Designing a nanobody against a DUF2564 family protein

The target is a DUF2564 family protein from Bacillaceae, possibly a single domain of it: MYVLTNEENEVYTGYNDIQDLNMSIQSAQKIVGRATMSMDEEQLEGATQAVSEARSKLVDANANSTGFDNEFLQQSEKLLSQCEEQLNEAKQ

The starting nanobody, numbered sequentially along the chain, is: EVQLQASGGGLVQAGGSLRLSCAASRSISSFLTLGWYRQAPGKQRELVASISRGGFIYYPDSVKGRFAISRDNAENTVYLQMNSLKPEDTAVYYCNTADSNLRQFWGQGTQVTVSS

Predicted structure:
Amino acid sequence: MYVLTNEENEVYTGYNDIQDLNMSIQSAQKIVGRATMSMDEEQLEGATQAVSEARSKLVDANANSTGFDNEFLQQSEKLLSQCEEQLNEAKQ
Amino acid sequence: EVQLQASGGGLVQAGGSLRLSCAASRSISSFLTLGWYRQAPGKQRELVASISRGGFIYYPDSVKGRFAISRDNAENTVYLQMNSLKPEDTAVYYCNTADSNLRQFWGQGTQVTVSS
């Protein structure tokens, strides 16, 4: 990660939310991967919770977006949608 | 362009129930997310329910078990069923959607007031 800033407050205002969303998506990817390999019911429920939490953060990020972070949000949506598809297929 | 119309708010006693509706001007089946937010005077707007196109639902702990989001694709309508209402649920409630290009659409708010 690198910081591109001319104004301290502008970068810091968005930085922790972006990092939190990134970390939530990465965690969801790992949890979904483990759950779909094991097919354990508790792990699948934990993966559902993790994906739902990441989704809520992406929803909030989209709702508060000013367009500056559009490419990041589109990539986040792609990754999270992939997690949702994998988890839905495992639960069938 | 999507227009959203939220309705169903009102005054209700604590412990009561309300169902909010959000009618969309076009099909909701293609939206990535559908959600409800609320904002009380002097507070930040907070997400209270969301449902993704894949069917993943989120509620914060403050409403979990009491609120239920649902959608009716044939009616182009999103609902929020609110049960066991508390005075702290008093707020203006807004519905929100995001399309496949992440464009946001917001409805006008509907007031919910819960009296003790």

Nothing here is measured in a lab, and every structure and effect on binding is a model's prediction.

1. What happens when the binder's CDR2 takes the substitution F56K? Prediction: The change is computed to be strongly unfavorable. In the parent, the best design so far, F56 rests against target residues T48, V51, E84, L87 and N88, but with lysine the model cannot place the binder reliably. A flexible, charged chain is probably a poor substitute for a flat ring on this partly hydrophobic helical patch, even with an acidic residue nearby.

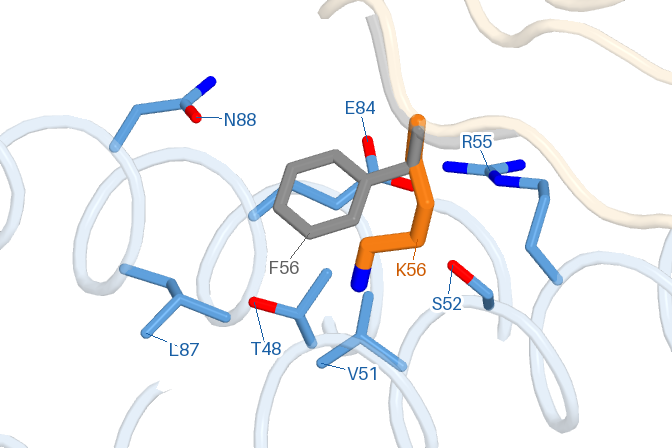
F56K laid onto the parent's pose near target T48, V51, E84 and L87, with the old side chain gray, the new one orange and target residues blue. These views use one predicted model apiece and draw its polar contacts as dashes; some don't hold up in repeat predictions, and the text doesn't count them.

2. How does the binder fare with I57L in CDR2 and L102H in CDR3? Prediction: It comes out far behind, with no dependable binding geometry. The parent's I57 only grazes target S52, whereas its L102 sits against target N62, L73, Q74 and E77. Putting a polar ring in that well-packed position is the likelier problem, though the two substitutions are not separated here.

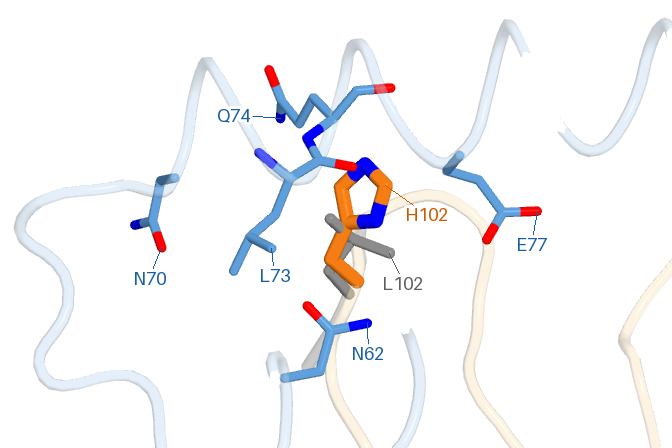
L102H beside target N62, N70, L73, Q74 and E77.

3. What about L102V alone? Prediction: This variant is much less likely to bind, by the model, and its placement is uncertain. Valine keeps the hydrophobic character of leucine but is shorter and branches next to the backbone. It may simply be unable to reach across target N62, L73, Q74 and E77 as leucine does.

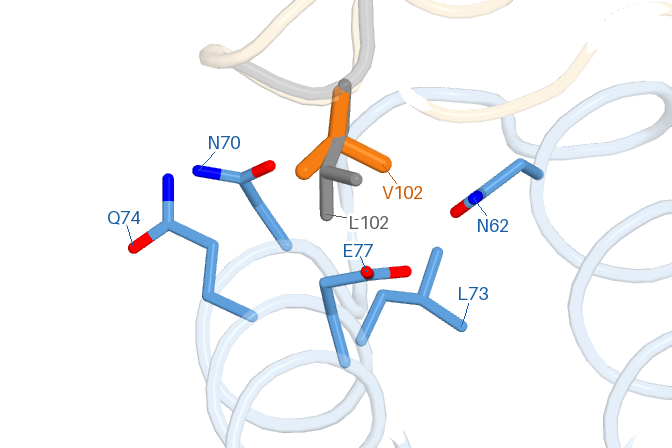
L102V laid onto the parent's pose, with target N62, L73, Q74 and E77.

4. What does I57S do in CDR2? Prediction: It comes out far ahead, and the variant becomes the parent. Where isoleucine only brushes target S52, the binder's residue 57 now forms a hydrogen bond to it through the backbone. Any side chain could in principle allow that bond, so a small shift of the loop may be involved. The contacts do not fully explain so large a gain.

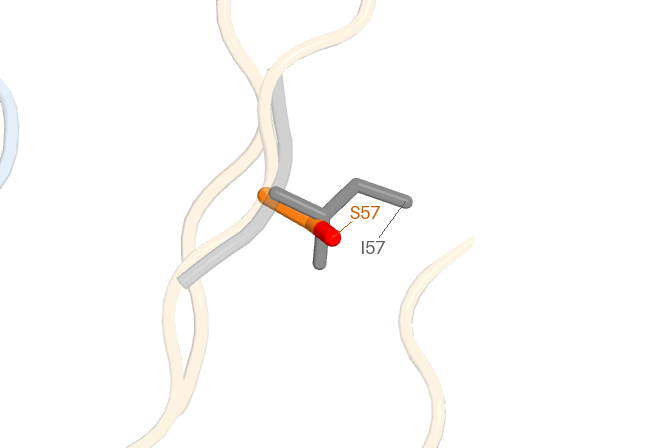
I57S, with no target residue close enough to be drawn.

5. How does the next CDR2 position respond to Y58W? Prediction: The substitution is computed to be highly unfavorable. The parent's Y58 lies against target S56, while the tryptophan variant has no trustworthy docked arrangement. Both side chains are aromatic, so the likely difficulty is fitting the wider double ring against the helix.

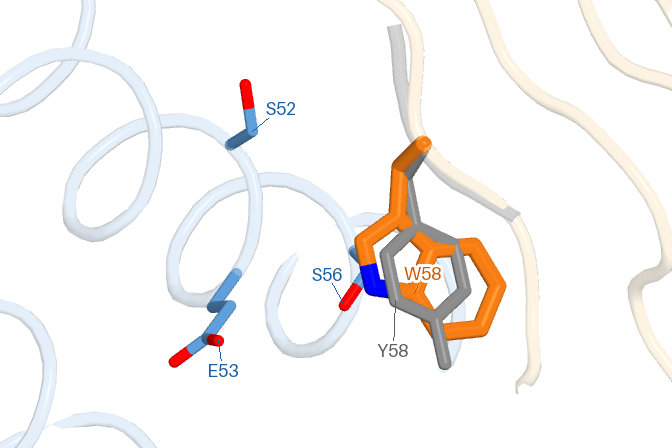
Y58W laid onto the parent's pose, near target S52, E53 and S56.

6. What follows from pairing F56T in CDR2 with A98Y in CDR3? Prediction: The pair falls far behind the parent, and the model settles on no convincing complex. Threonine offers much less surface than F56 to target T48, V51, E84 and L87. Tyrosine meanwhile adds bulk where the binder's A98 just skims target N62. Either change could be responsible.

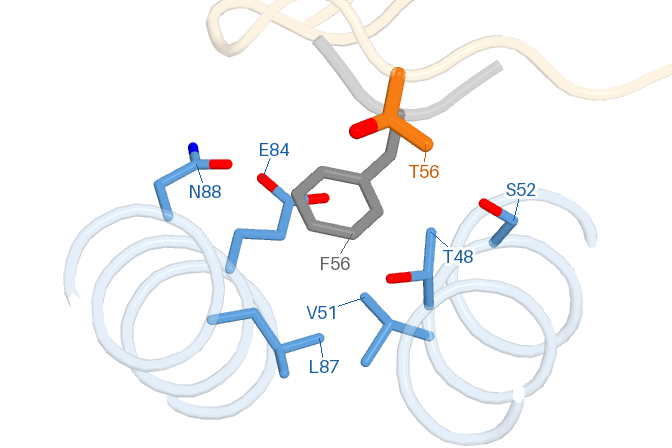
F56T laid onto the parent's pose, facing target T48, V51, E84 and L87.

7. What is the effect of S52Q in the binder's CDR2? Prediction: Binding becomes far less likely, by the model. The binder's S52 tucks against target R55 and hydrogen bonds to target E84, and with glutamine no reliable pose remains. Glutamine can also donate hydrogen bonds, but its longer chain probably overshoots a site suited to a short hydroxyl.

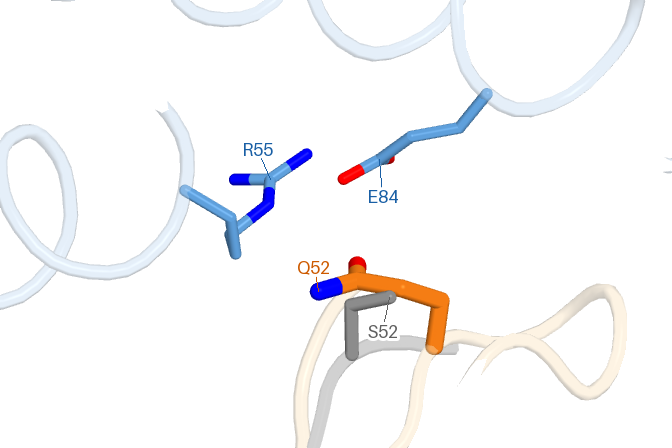
S52Q beside target R55 and E84.

8. How does Q104N play out in CDR3? Prediction: It is computed to be favorable, and this variant is the new parent. Both amides lie against target N62 and hydrogen bond to its backbone, while asparagine gives up glutamine's contact with target A63. The shorter side chain may hold the same bond with less freedom to move, though the contacts alone do not show why it helps.

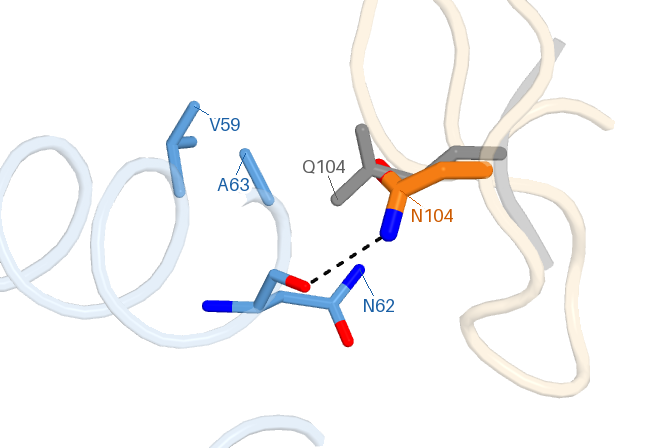
Q104N with target V59, N62 and A63.

9. What do F56K and A98Y do together on this parent? Prediction: They come out far behind, leaving the binder without a well-defined position. The ring that covers target T48, V51, E84 and L87 is gone, and a large side chain replaces the alanine at the edge of target N62. F56K alone is very damaging on the starting design, so this result says little about A98Y.

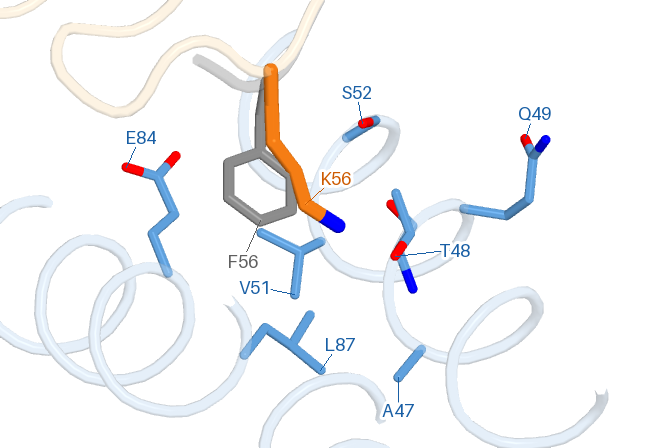
F56K laid onto the parent's pose, among target T48, V51, S52, E84 and L87.

10. Where does S57I in CDR2, combined with N104R in CDR3, leave the design? Prediction: It is much less likely to bind, by the model. In the parent, the backbone of S57 bonds to target S52 and N104 bonds to the backbone of target N62, but the variant cannot be docked with confidence. A long, charged arginine may not suit the place of a compact amide, although it is not tested alone.

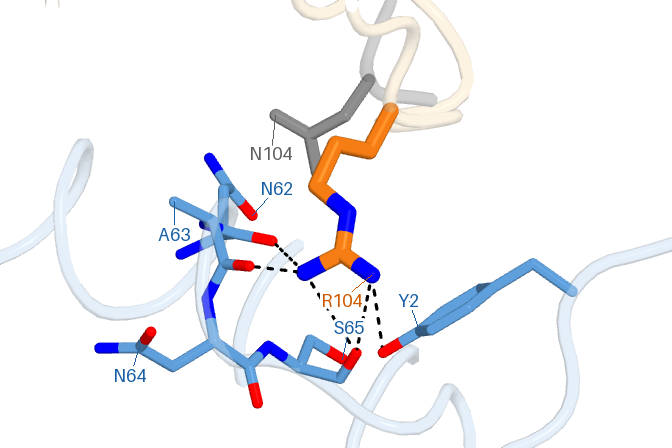
N104R near target N62, A63, N64 and S65.

11. How does F56H compare with the parent? Prediction: The computed effect is strongly unfavorable. The binder's H56 still meets target E84 but loses the contacts with T48, V51 and L87. A flat ring is apparently not enough, and the smaller, more polar histidine seems a poor match for the hydrophobic part of this patch.

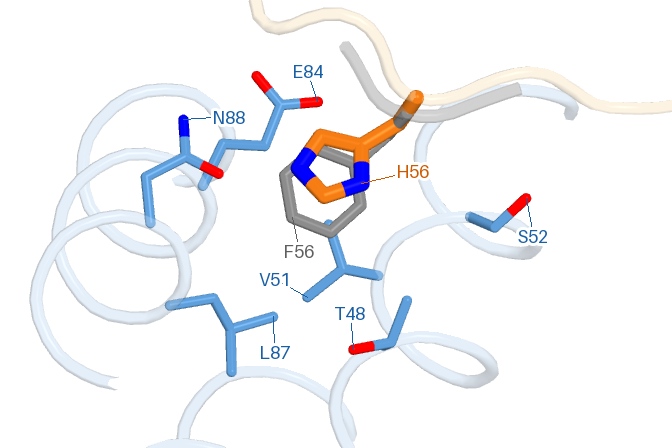
H56 and the F56 it replaces, with target T48, V51, E84 and L87.

12. What comes of L32V and T33R, both in CDR1? Prediction: The variant trails the parent by a wide margin. V32 retains the contact with target E77, and R33 keeps the one with target V59 while adding a hydrogen bond to target N62. Elsewhere, the binder's framework L47 loses touch with target D60. That could signal a shift in how the binder sits, but neither substitution can be singled out.

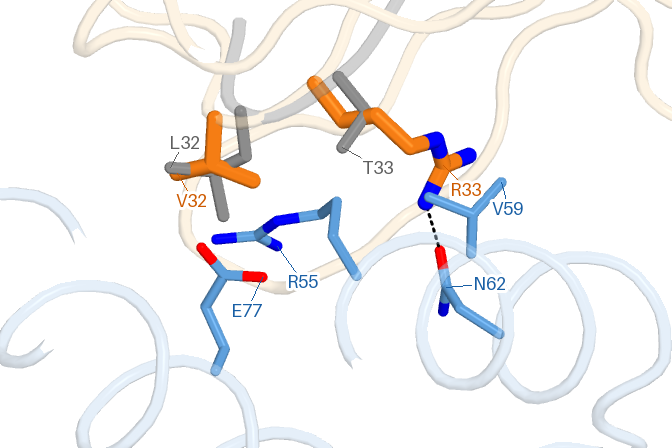
T33R and L32V with target R55, V59, N62 and E77.

13. What does Y58F change in CDR2? Prediction: The computed result is about level with the parent, which is retained. Phenylalanine lies against target S56 just as tyrosine does. The hydroxyl therefore seems dispensable, and together with the tryptophan result this suggests that the position suits a single six-membered ring.

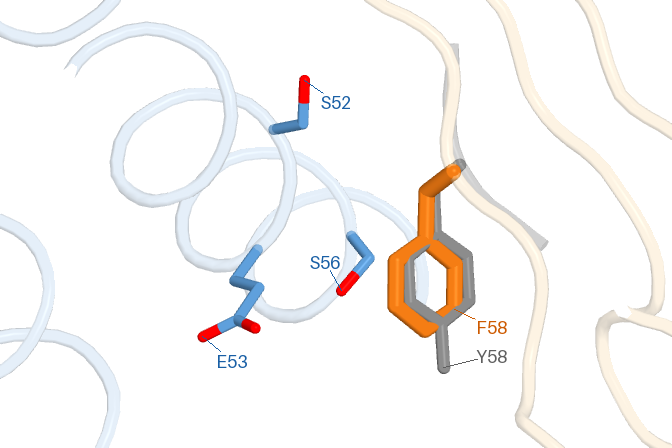
Y58F near target S52, E53 and S56.

14. And if Y58F is combined with S52G in the same loop? Prediction: The combination is computed to be very unfavorable. F58 touches target E53 as well as S56, but the binder's G52 has no lasting contact, giving up both target R55 and the hydrogen bond to target E84. Since Y58F alone is about neutral, the loss of serine is the probable cause. Glycine may also loosen the loop.

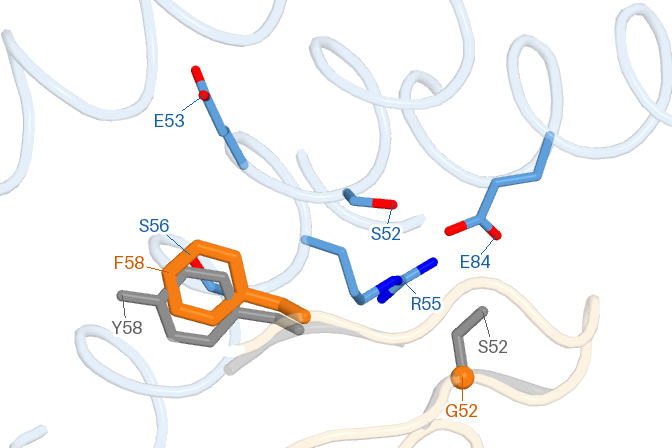
Y58F and S52G with target S52, E53, R55, S56 and E84.

15. What is the result of N101Y in CDR3? Prediction: By the model, the variant is about as likely to bind as the parent, and it is not carried forward. The backbone hydrogen bond from the binder's N101 to target Q74 gives way to glancing contacts with target N70 and Q74. This position appears to be peripheral, with room for a larger side chain but little to gain from it.

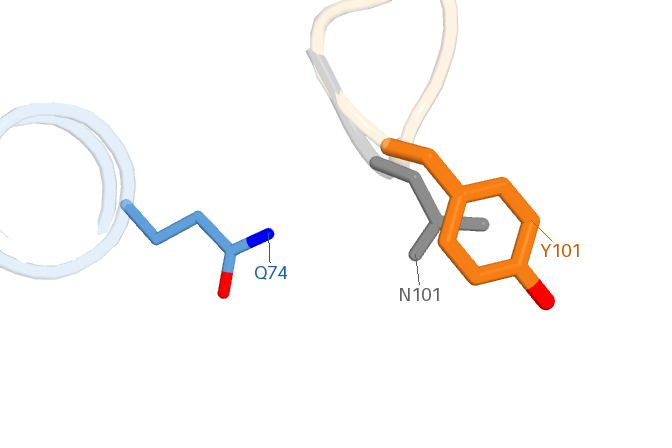
N101Y beside target Q74.

16. How do S50N in CDR2 and N101E in CDR3 perform together? Prediction: They come out behind the parent. The binder's S50 has no consistent target contact, whereas N50 reaches target V59, and E101 preserves the backbone bond to target Q74. No lost contact explains the decline. A polar amide against valine could be costly, as could extra negative charge facing an acidic target.

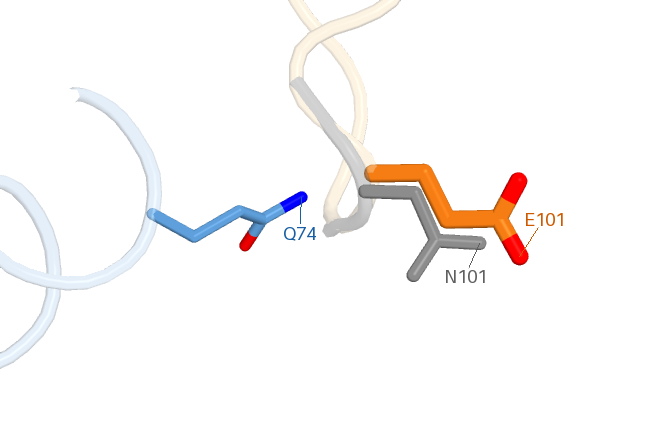
N101E beside target Q74.

17. What happens with T33Y in CDR1 plus S57I in CDR2? Prediction: The pair is computed to be favorable, and both substitutions pass into the new parent. Y33 keeps threonine's contact with target V59 and adds a hydrogen bond to target N62, plausibly using its ring for one and its hydroxyl for the other. The restored I57 retains the backbone bond to target S52, so that bond does not require serine. Tyrosine is an appealing explanation for the gain, but it is not tested alone, and R33 reaches the same two residues in a variant that does poorly.

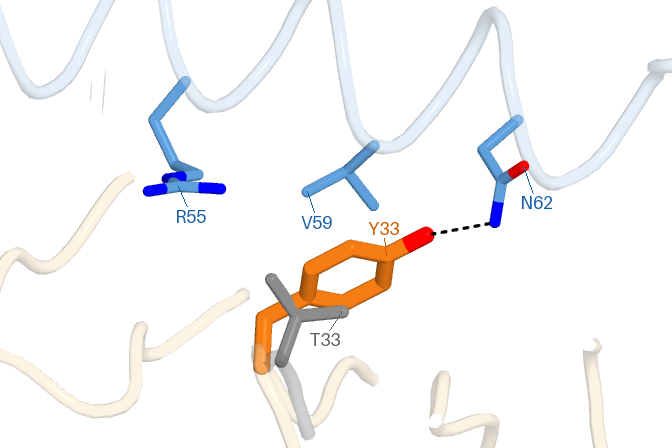
T33Y with target R55, V59 and N62.

18. What does F56L do to this parent? Prediction: It puts the variant far behind. The binder's L56 touches target V51, S52 and E84 but no longer T48 or L87, and the binder's own S52 loses its contact with target R55. Hydrophobic character alone seems insufficient, since leucine lacks the broad face with which phenylalanine spans the patch.

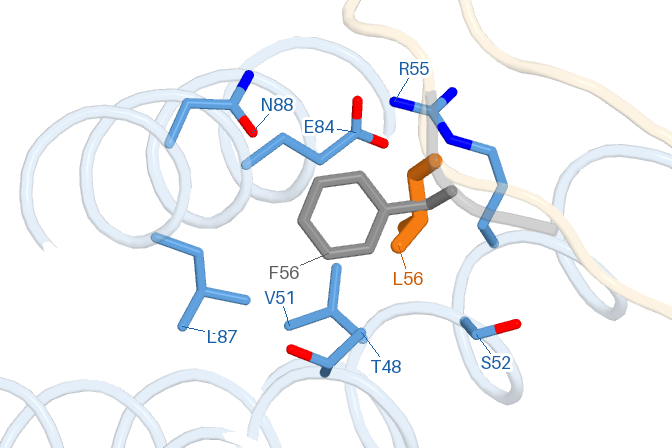
F56L with target T48, V51, S52, R55, E84 and L87.

The best design overall is variant 17, which comes out far ahead of the start in the prediction and has a confidently modelled interface. With position 57 back to isoleucine, it differs from the start only by T33Y and Q104N.

Its sequence is: EVQLQASGGGLVQAGGSLRLSCAASRSISSFLYLGWYRQAPGKQRELVASISRGGFIYYPDSVKGRFAISRDNAENTVYLQMNSLKPEDTAVYYCNTADSNLRNFWGQGTQVTVSS

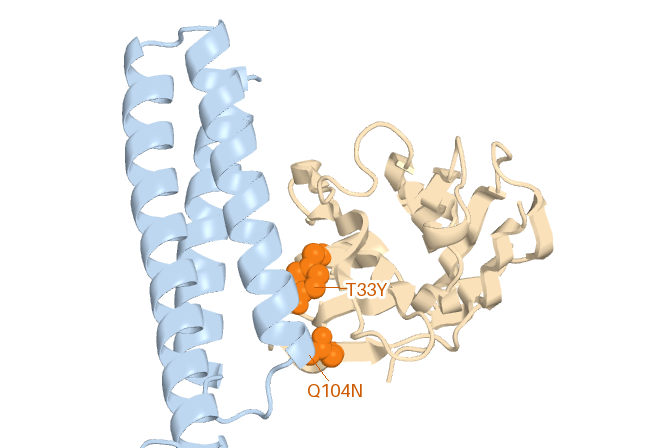
The final complex, with the target pale blue, the binder pale orange and the side chains that differ from the start as orange spheres.

Against this helical surface, the predictions favor a binder that keeps a few closely fitted side chains. In CDR2, they call for F56 across target T48, V51, E84 and L87, the short hydroxyl of S52 at target R55 and E84, and tyrosine or phenylalanine at 58 against target S56. Binder position 57 can bond to target S52 through its backbone with either serine or isoleucine, depending on the rest of the design.

Around target N62, the model favors L102, which also reaches target L73, Q74 and E77, and the compact amide of N104. Y33 joins them in the best design, bridging target V59 and N62. The binder's framework contributes too, with Y37 bonding to target D60, R45 bonding to target N64, and L47 and W106 adding packing, though none of these positions is varied.

The predictions argue against lysine, histidine or leucine at binder position 56, glutamine or glycine at 52, tryptophan at 58 and valine at 102. Arginine at 33 or 104 and tyrosine at 98 appear only in unfavorable pairs, so the evidence against them is weaker. Throughout, a side chain's size and shape seem to matter more to predicted binding than whether it adds another contact.